Designing a nanobody against Vibrio PrtN

A glutamate on one helix of PrtN, a pyocin activator protein from Vibrio, meets a serine, a leucine and an arginine from the starting nanobody's CDR2 loop. The site around it is mostly helical and mixes charged with nonpolar side chains.

Target sequence: MNEQALKKRIVLVTQQYGAEIPVKNICQRYFNCSVKTANERIKARTFALPAFRTTGTNSGDFFVAAEDLAELIETQRANAKAEWEAANSIH

Starting nanobody: QVQLVESGGGSVQAGGSLRLSCAASGSILNIYRMGWYRQAPGKQRELVAAISSLGRTKYADFVKGRFTISRDNAKNTVYLQMNSLKPEDTAVYYCKAGAINLRGNLELYDYWGQGTQVTVSS

Backbone model:
Amino acid sequence: MNEQALKKRIVLVTQQYGAEIPVKNICQRYFNCSVKTANERIKARTFALPAFRTTGTNSGDFFVAAEDLAELIETQRANAKAEWEAANSIH
Amino acid sequence: QVQLVESGGGSVQAGGSLRLSCAASGSILNIYRMGWYRQAPGKQRELVAAISSLGRTKYADFVKGRFTISRDNAKNTVYLQMNSLKPEDTAVYYCKAGAINLRGNLELYDYWGQGTQVTVSS
């Protein structure tokens, strides 16, 4: 993982969504699922990112940290670029 | 302000093991990456190992499976287990944390520990 690329992604994600990001705001875009499905995955410990509630109870919205979403996005971007470069013979 | 407190350095015979610890304290920021660097006399400081908040690791090529980085997010602490130590591993080992200050202007900060000496005798 390129550290400068990760730093840039962290800034962009935080500017767009804030530091603590409601899962309901990102579940369709990044995980192609409803908020209901995302919540089920979080409770089952199968969601792709660590998620937490800010209420200290078992109710309320789930959030993810911006830096964690940024790392996921940057990892996927870097992997896709490497695959594109292999297919296009750019090294 | 974030302070990094390193421990676990010392002297050991070749083939031995040491475990370094680095605990982050103070005004806690979002720490996205922690790691270890080392610097031997007359050489540039170099990455040894790093670990992200999601647990992704990176190792320098010279580690060759001898060192393992791990973290305890609840304690904001990172560990470096160093096995099969060689005299060429002798250096000052520094902890580094990458953190985000989310108040005011978005700023990314690097914090460094004071360093801990590791000496490996033949």
């Amino acid at each position: 993982m390129n550290e400068q690329a990760l730093k840039k992604r962290i800034v962009l994600v935080t500017q767009q969504y804030g530091a603590e990001i409601p899962v309901k705001n990102i579940c369709q875009r990044y995980f192609n699922c409803s908020v209901k499905t995302a919540n089920e995955r979080i409770k089952a410990r199968t969601f792709a990112l660590p998620a937490f509630r800010t209420t200290g109870t078992n109710s309320g919205d789930f959030f993810v940290a911006a830096e964690d979403l940024a790392e996921l996005i940057e990892t996927q971007r870097a992997n896709a670029k490497a695959e594109w470069e292999a297919a296009n013979s750019i090294h | 302000q974030v302070q990094l407190v390193e421990s676990g350095g010392g002297s050991v015979q070749a083939g031995g093991s040491l475990r370094l610890s680095c605990a982050a304290s103070g005004s806690i920021l979002n720490i996205y990456r922690m790691g270890w660097y080392r610097q031997a006399p007359g050489k540039q400081r170099e990455l040894v190992a790093a670990i992200s908040s999601l647990g992704r690791t990176k190792y320098a090529d010279f580690v060759k499976g001898r060192f393992t980085i791990s973290r305890d997010n609840a304690k904001n602490t990172v560990y470096l287990q160093m096995n099969s130590l060689k005299p060429e591993d002798t250096a000052v080992y520094y902890c580094k944390a990458g953190a985000i200050n989310l108040r005011g202007n978005l700023e990314l900060y690097d914090y460094w520990g004071q360093g801990t000496q590791v000496t490996v005798s033949s």

None of these binders has been made or assayed; all structures and binding effects are predictions. Numbering is sequential along each chain and follows no antibody scheme. Mutations are always in the binder, and each candidate is compared with the baseline, the best design so far.

Candidate 1. Together, N30S and R56S make the nanobody bind worse, by prediction. In CDR1, Asn30 hydrogen-bonds to the target's Glu67; in CDR2, Arg56 forms a salt bridge with the target's Glu71 and rests against Thr75. The double mutant has no reliable docking, so neither serine can be blamed individually.

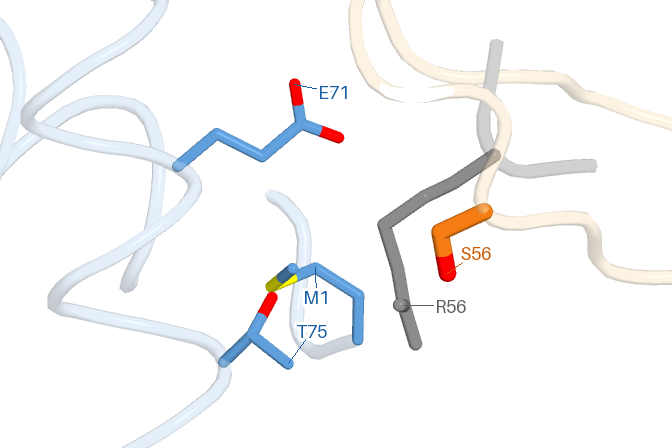
R56S near the target's Met1, Glu71 and Thr75, with the old side chain gray, the new one orange and target residues blue. Here and below, any dashes link polar atoms that lie close in one sampled model; the description keeps to bonds found in a majority of the models.

Candidate 2. Predicted binding after N30K and I31F is reduced. Asn30 bonds to the target's Glu67, which Ile31 only grazes. Lysine might seem a natural partner for glutamate, but no dependable complex emerges to show whether it or the bulky phenylalanine is at fault.

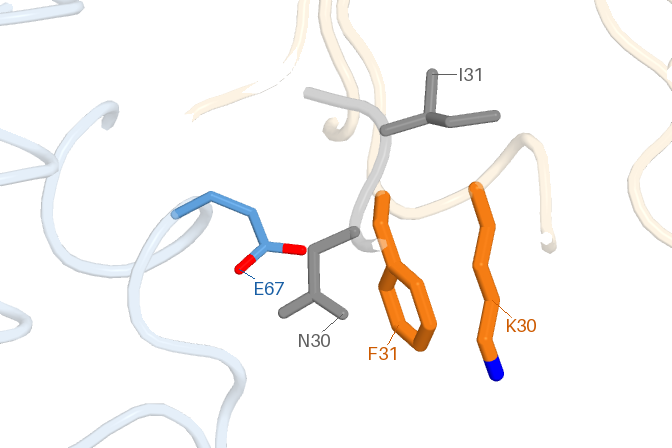
N30K and I31F overlaid on the baseline pose, beside the target's Glu67.

Candidate 3. The L54K and D110E mutations compromise predicted affinity. Leu54, in CDR2, lies against the target's Leu49, Pro50, Asp68 and Glu71, while Asp110, in CDR3, pairs with the target's Lys7 near the like-charged Glu3. The variant's position is uncertain; lysine may be a poor substitute for leucine's nonpolar packing.

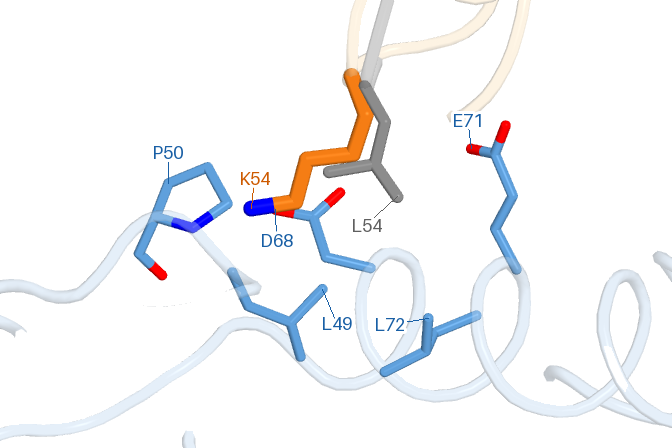
L54K overlaid on the baseline pose, with the target's Leu49, Pro50, Asp68, Glu71 and Leu72.

Candidate 4. With S52R and K96R, the nanobody is expected to bind less well. Ser52 hydrogen-bonds to the target's Glu71, and Lys96 forms a salt bridge with its Glu3. Both arginines suit those partners in charge, yet no trustworthy pose results, perhaps because of their bulk.

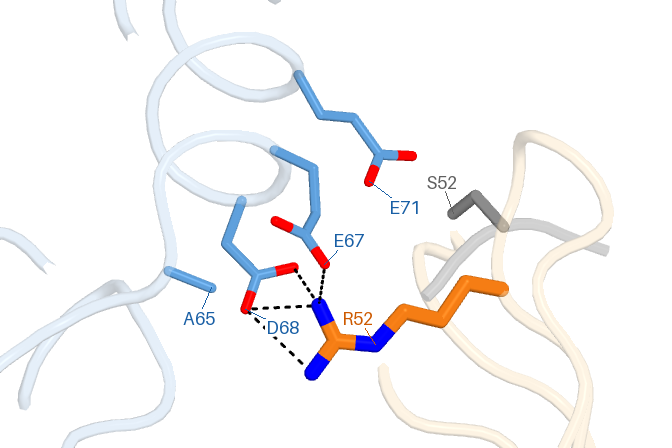
S52R with the target's Ala65, Glu67, Asp68 and Glu71.

Candidate 5. After L102Y and L108F, both in CDR3, predicted binding is greatly improved. Leu102 touches only the target's Ala19, whereas Tyr102 also covers Thr14, Ala66 and Glu67 and hydrogen-bonds to Glu67, including its backbone. Phe108 keeps leucine's contacts with the target's Lys7 and Val11 and adds Ile10. The rings plausibly fill this surface more completely.

Elsewhere in the binder, Tyr32 gains a hydrogen bond and Arg33 a salt bridge to the target's Glu3, Ile100 reaches Glu67, and Asp110 loses its salt bridge to Lys7. Both mutations enter the baseline.

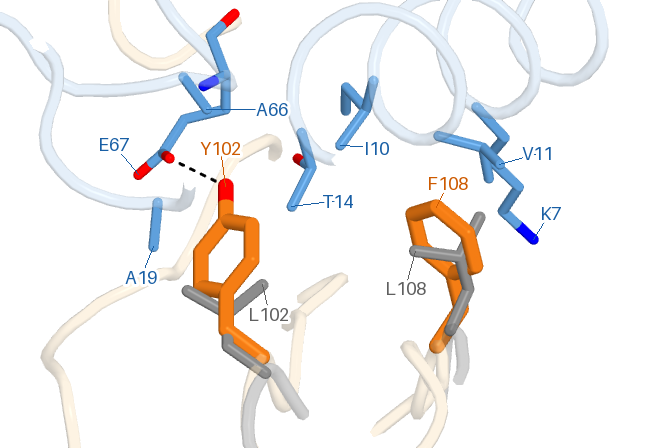
L102Y and L108F with the target's Lys7, Ile10, Val11, Thr14, Ala19, Ala66 and Glu67.

Candidate 6. The S53H and L106M mutations lower computed affinity. His53 preserves serine's hydrogen bond to the target's Asp68, and Met106 adds the target's Ile10 to leucine's contacts with Val11 and Thr14. However, the binder's Tyr102 loses touch with Ala66 and the Glu67 backbone, which may outweigh that gain.

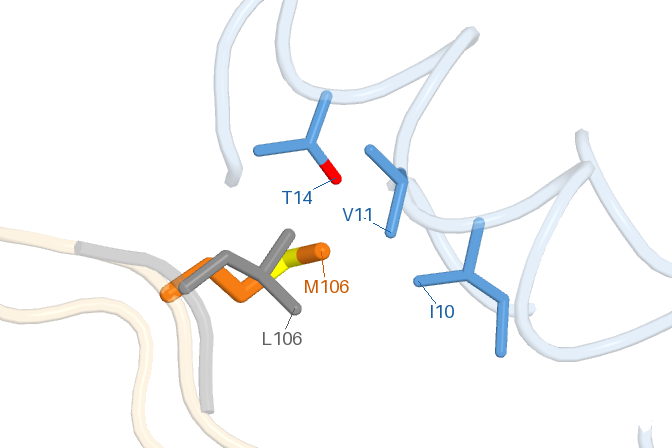
L106M with the target's Ile10, Val11 and Thr14.

Candidate 7. Reverting with F108L makes the nanobody bind far worse in the model. Leucine keeps the target's Lys7 but lets go of Ile10 and Val11. The binder's Tyr32 and Arg33 lose their bonds to Glu3, although Asp110 regains Lys7. This single change shows that Phe108 matters in its own right, probably by covering the helix's nonpolar face.

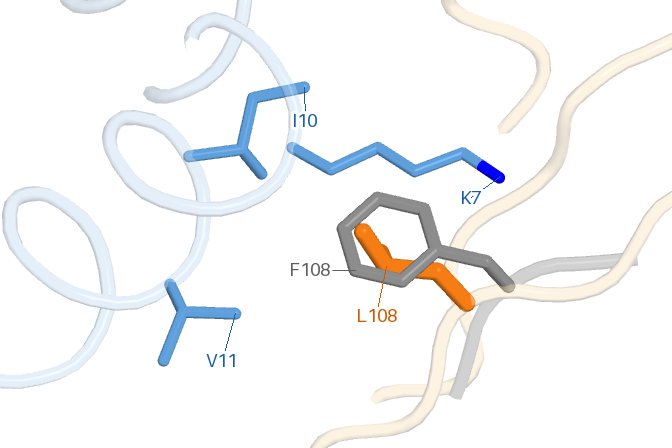
F108L with the target's Lys7, Ile10 and Val11.

Candidate 8. Modelled binding after L54V is sharply reduced. Valine still meets the target's Pro50 and Asp68 but falls short of Leu49 and Glu71, and the binder's Tyr102 loses its bond to the Glu67 backbone. Nonpolar character alone seems insufficient without leucine's reach.

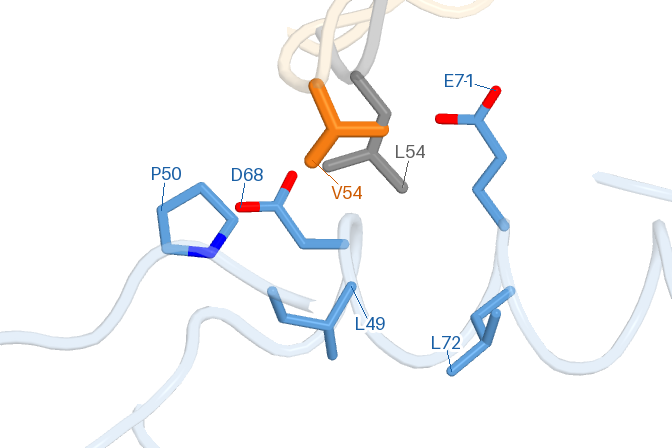
L54V with the target's Leu49, Pro50, Asp68, Glu71 and Leu72.

Candidate 9. The R33N and Y102L mutations severely compromise predicted affinity. They remove the charge that pairs with the target's Glu3 and the tyrosine that spans Thr14, Ala19, Ala66 and Glu67. The variant cannot be placed reliably, and either loss could be responsible.

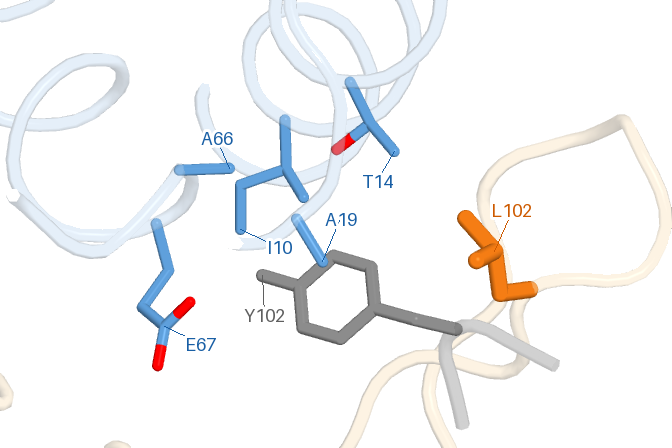
Y102L overlaid on the baseline pose, with the target's Ile10, Thr14, Ala19, Ala66 and Glu67.

Candidate 10. Combining S53F and F108T is expected to make binding much worse. Phe53 lacks the hydroxyl that bonds to the target's Asp68, and Thr108 offers little surface to Lys7, Ile10 and Val11. Both are plausible costs, but there is no credible pose to check them against.

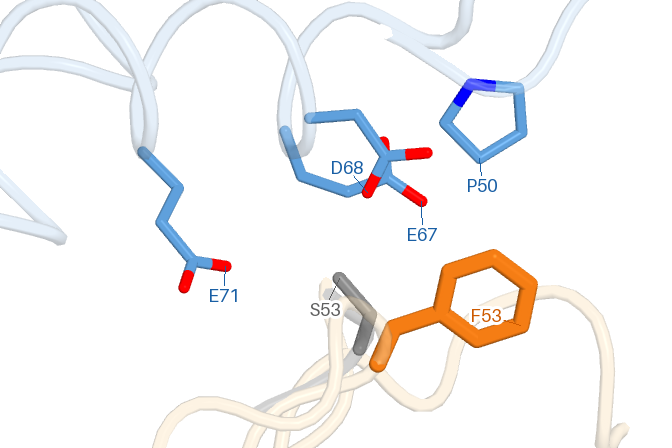
S53F overlaid on the baseline pose, with the target's Pro50, Glu67, Asp68 and Glu71.

Candidate 11. After Y102S, predicted binding is greatly reduced. Serine merely brushes the target's Ala19, giving up Thr14, Ala66 and the bonds to Glu67. The binder's Tyr32, Arg33 and Arg56 also lose contacts. A hydroxyl apparently achieves little here without the ring that positions it and supplies packing.

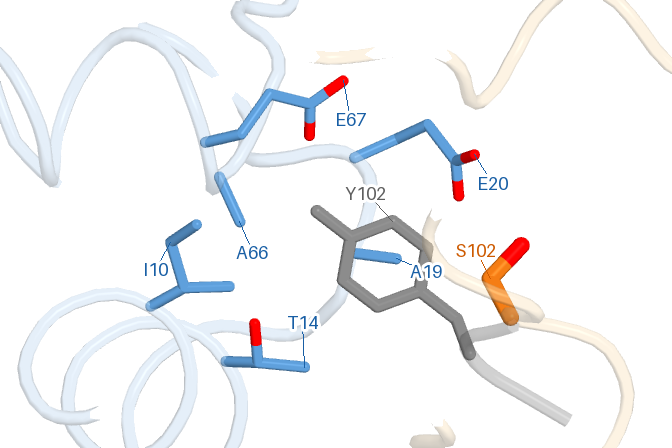
Y102S with the target's Ile10, Thr14, Ala19, Glu20, Ala66 and Glu67.

Candidate 12. The R33G mutation cuts computed affinity steeply. Arg33, in CDR1, lies against the target's Glu3 and forms a salt bridge with it; with glycine, no convincing complex is found. The lost charge pair is a likely cause, though glycine may also loosen the loop.

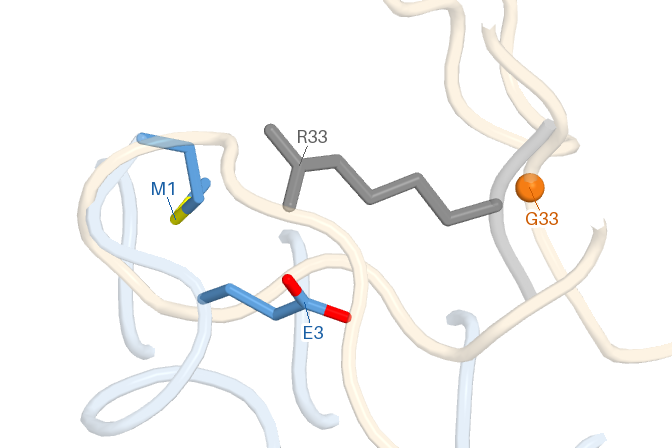
R33G overlaid on the baseline pose, with the target's Met1 and Glu3.

Candidate 13. L54G makes the nanobody bind far worse, by prediction. Glycine forms a backbone hydrogen bond to the target's Glu71 but abandons all of leucine's packing on Leu49, Pro50, Asp68 and Glu71. The new bond seems a poor exchange.

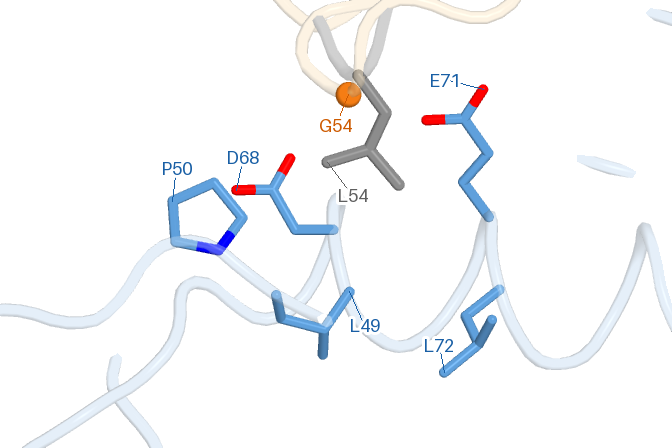
L54G with the target's Leu49, Pro50, Asp68, Glu71 and Leu72.

Candidate 14. Predicted binding after K58L is essentially unchanged. Lysine and leucine alike only skim the target's Met1, so this CDR2 position appears peripheral. The baseline keeps Lys58.

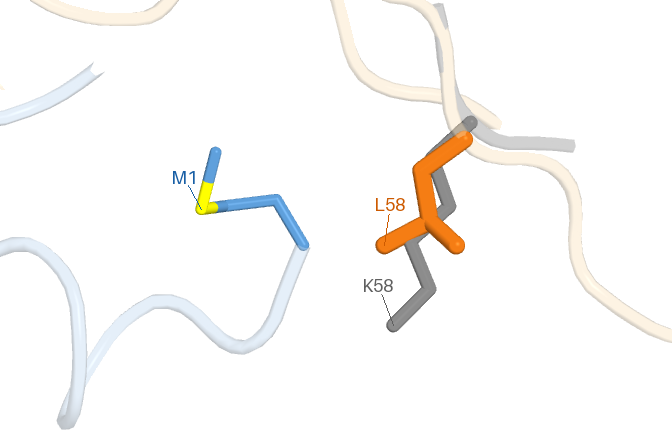
K58L beside the target's Met1.

Candidate 15. The S52T and F108W mutations heavily compromise modelled affinity. Threonine adds a methyl group where Ser52 bonds to the target's Glu71, and tryptophan enlarges the ring facing Lys7, Ile10 and Val11. Crowding at either spot is conceivable, but the docking is too uncertain to tell.

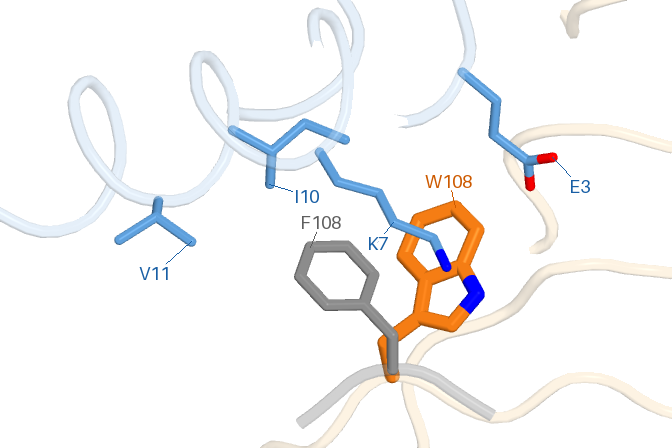
F108W overlaid on the baseline pose, with the target's Glu3, Lys7, Ile10 and Val11.

Candidate 16. With I100V, in CDR3, the nanobody is expected to bind much worse. Isoleucine fits against the target's Ile10 and Glu67, while valine, one carbon smaller, loses Ile10 and scarcely reaches Glu67. The binder's Arg56 also loses a hydrogen bond to Thr75. So large a penalty suggests a close fit.

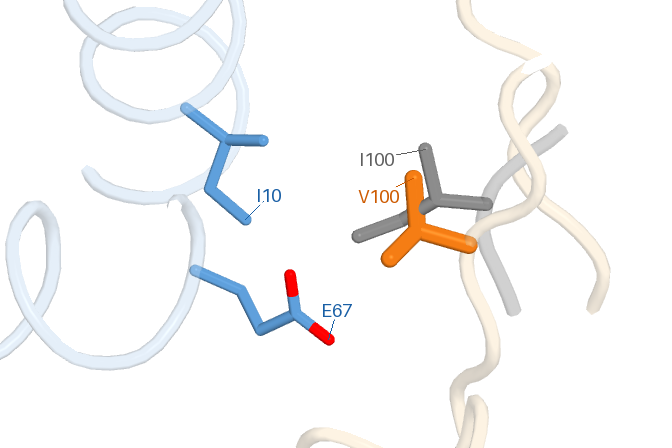
I100V with the target's Ile10 and Glu67.

Candidate 17. Computed binding after L54S is strongly reduced. Serine touches the target's Pro50 and Asp68 and hydrogen-bonds to Glu71, but misses Leu49. The binder's Arg56 comes away from Thr75, and Tyr102 from the Glu67 backbone. As with valine and glycine, a smaller residue seems unable to seat the loop as well.

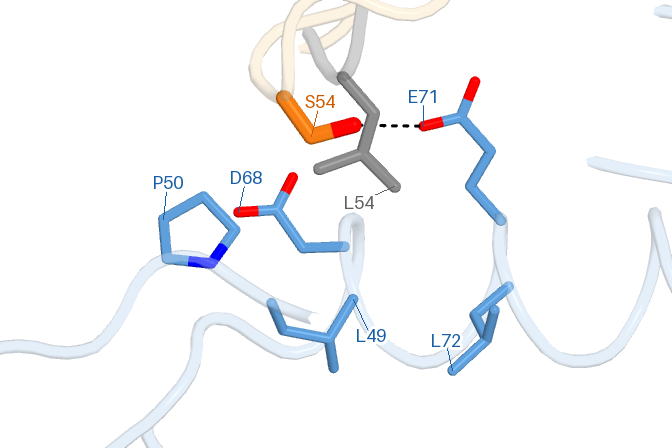
L54S with the target's Leu49, Pro50, Asp68, Glu71 and Leu72.

Candidate 18. The R56S mutation boosts predicted affinity and is carried forward. Arginine's salt bridge to the target's Glu71 disappears, but serine hydrogen-bonds to Glu71 and Thr75 and touches Met1. The backbone at binder positions 53, 54 and 56 now bonds to Glu71, while Ser52 trades its hydrogen bond for packing. The smaller side chain plausibly lets CDR2 close around the glutamate. The same mutation appears in candidate 1, but alongside N30S and without the CDR3 rings, and either difference could explain the contrast.

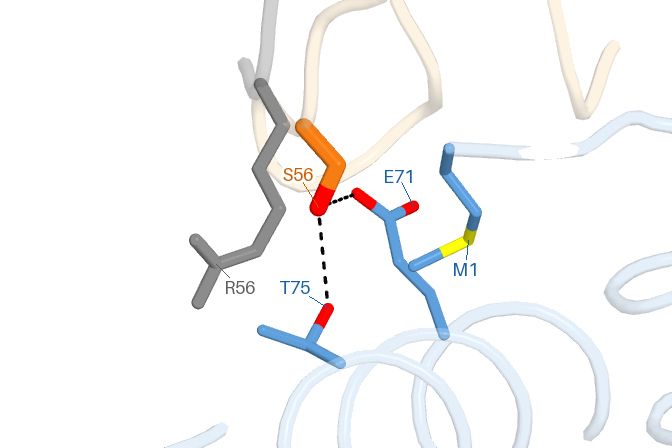
R56S with the target's Met1, Glu71 and Thr75.

The best design carries R56S, L102Y and L108F. It is predicted to bind far better than the starting nanobody, with a confidently modelled interface.

Final nanobody: QVQLVESGGGSVQAGGSLRLSCAASGSILNIYRMGWYRQAPGKQRELVAAISSLGSTKYADFVKGRFTISRDNAKNTVYLQMNSLKPEDTAVYYCKAGAINYRGNLEFYDYWGQGTQVTVSS

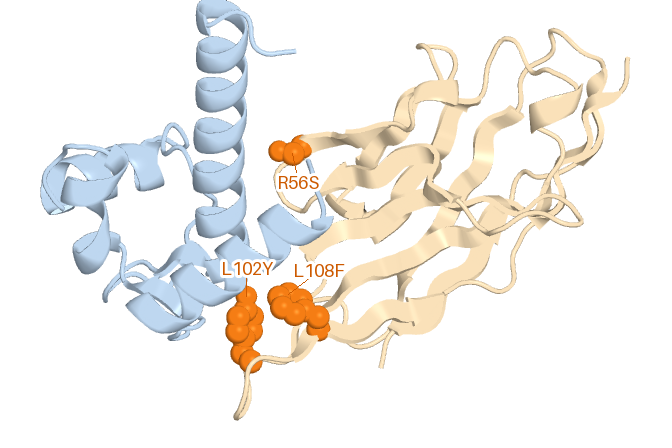
The final complex, with the target pale blue, the binder pale orange and side chains that differ from the start as orange spheres.

For this target, the predictions favor large, well-fitted side chains in the binder's CDR3: phenylalanine at 108 over the target's Ile10 and Val11, isoleucine at 100 between Ile10 and Glu67, and tyrosine at 102 for both packing and hydrogen bonding to Glu67. In CDR1, they favor arginine at 33 opposite the target's Glu3. In CDR2, they favor leucine at 54 against the target's Pro50 and Asp68, and a small polar serine at 56, with the loop's backbone bonding to Glu71.

They argue against shrinking binder positions 33, 54, 100, 102 or 108, even conservatively in the last four cases where valine or leucine was an option tried. Adding positive charge near the target's acidic residues brings no predicted benefit in the paired mutations examined, and Glu71 appears better served by close hydrogen bonds than by a salt bridge from a long arginine.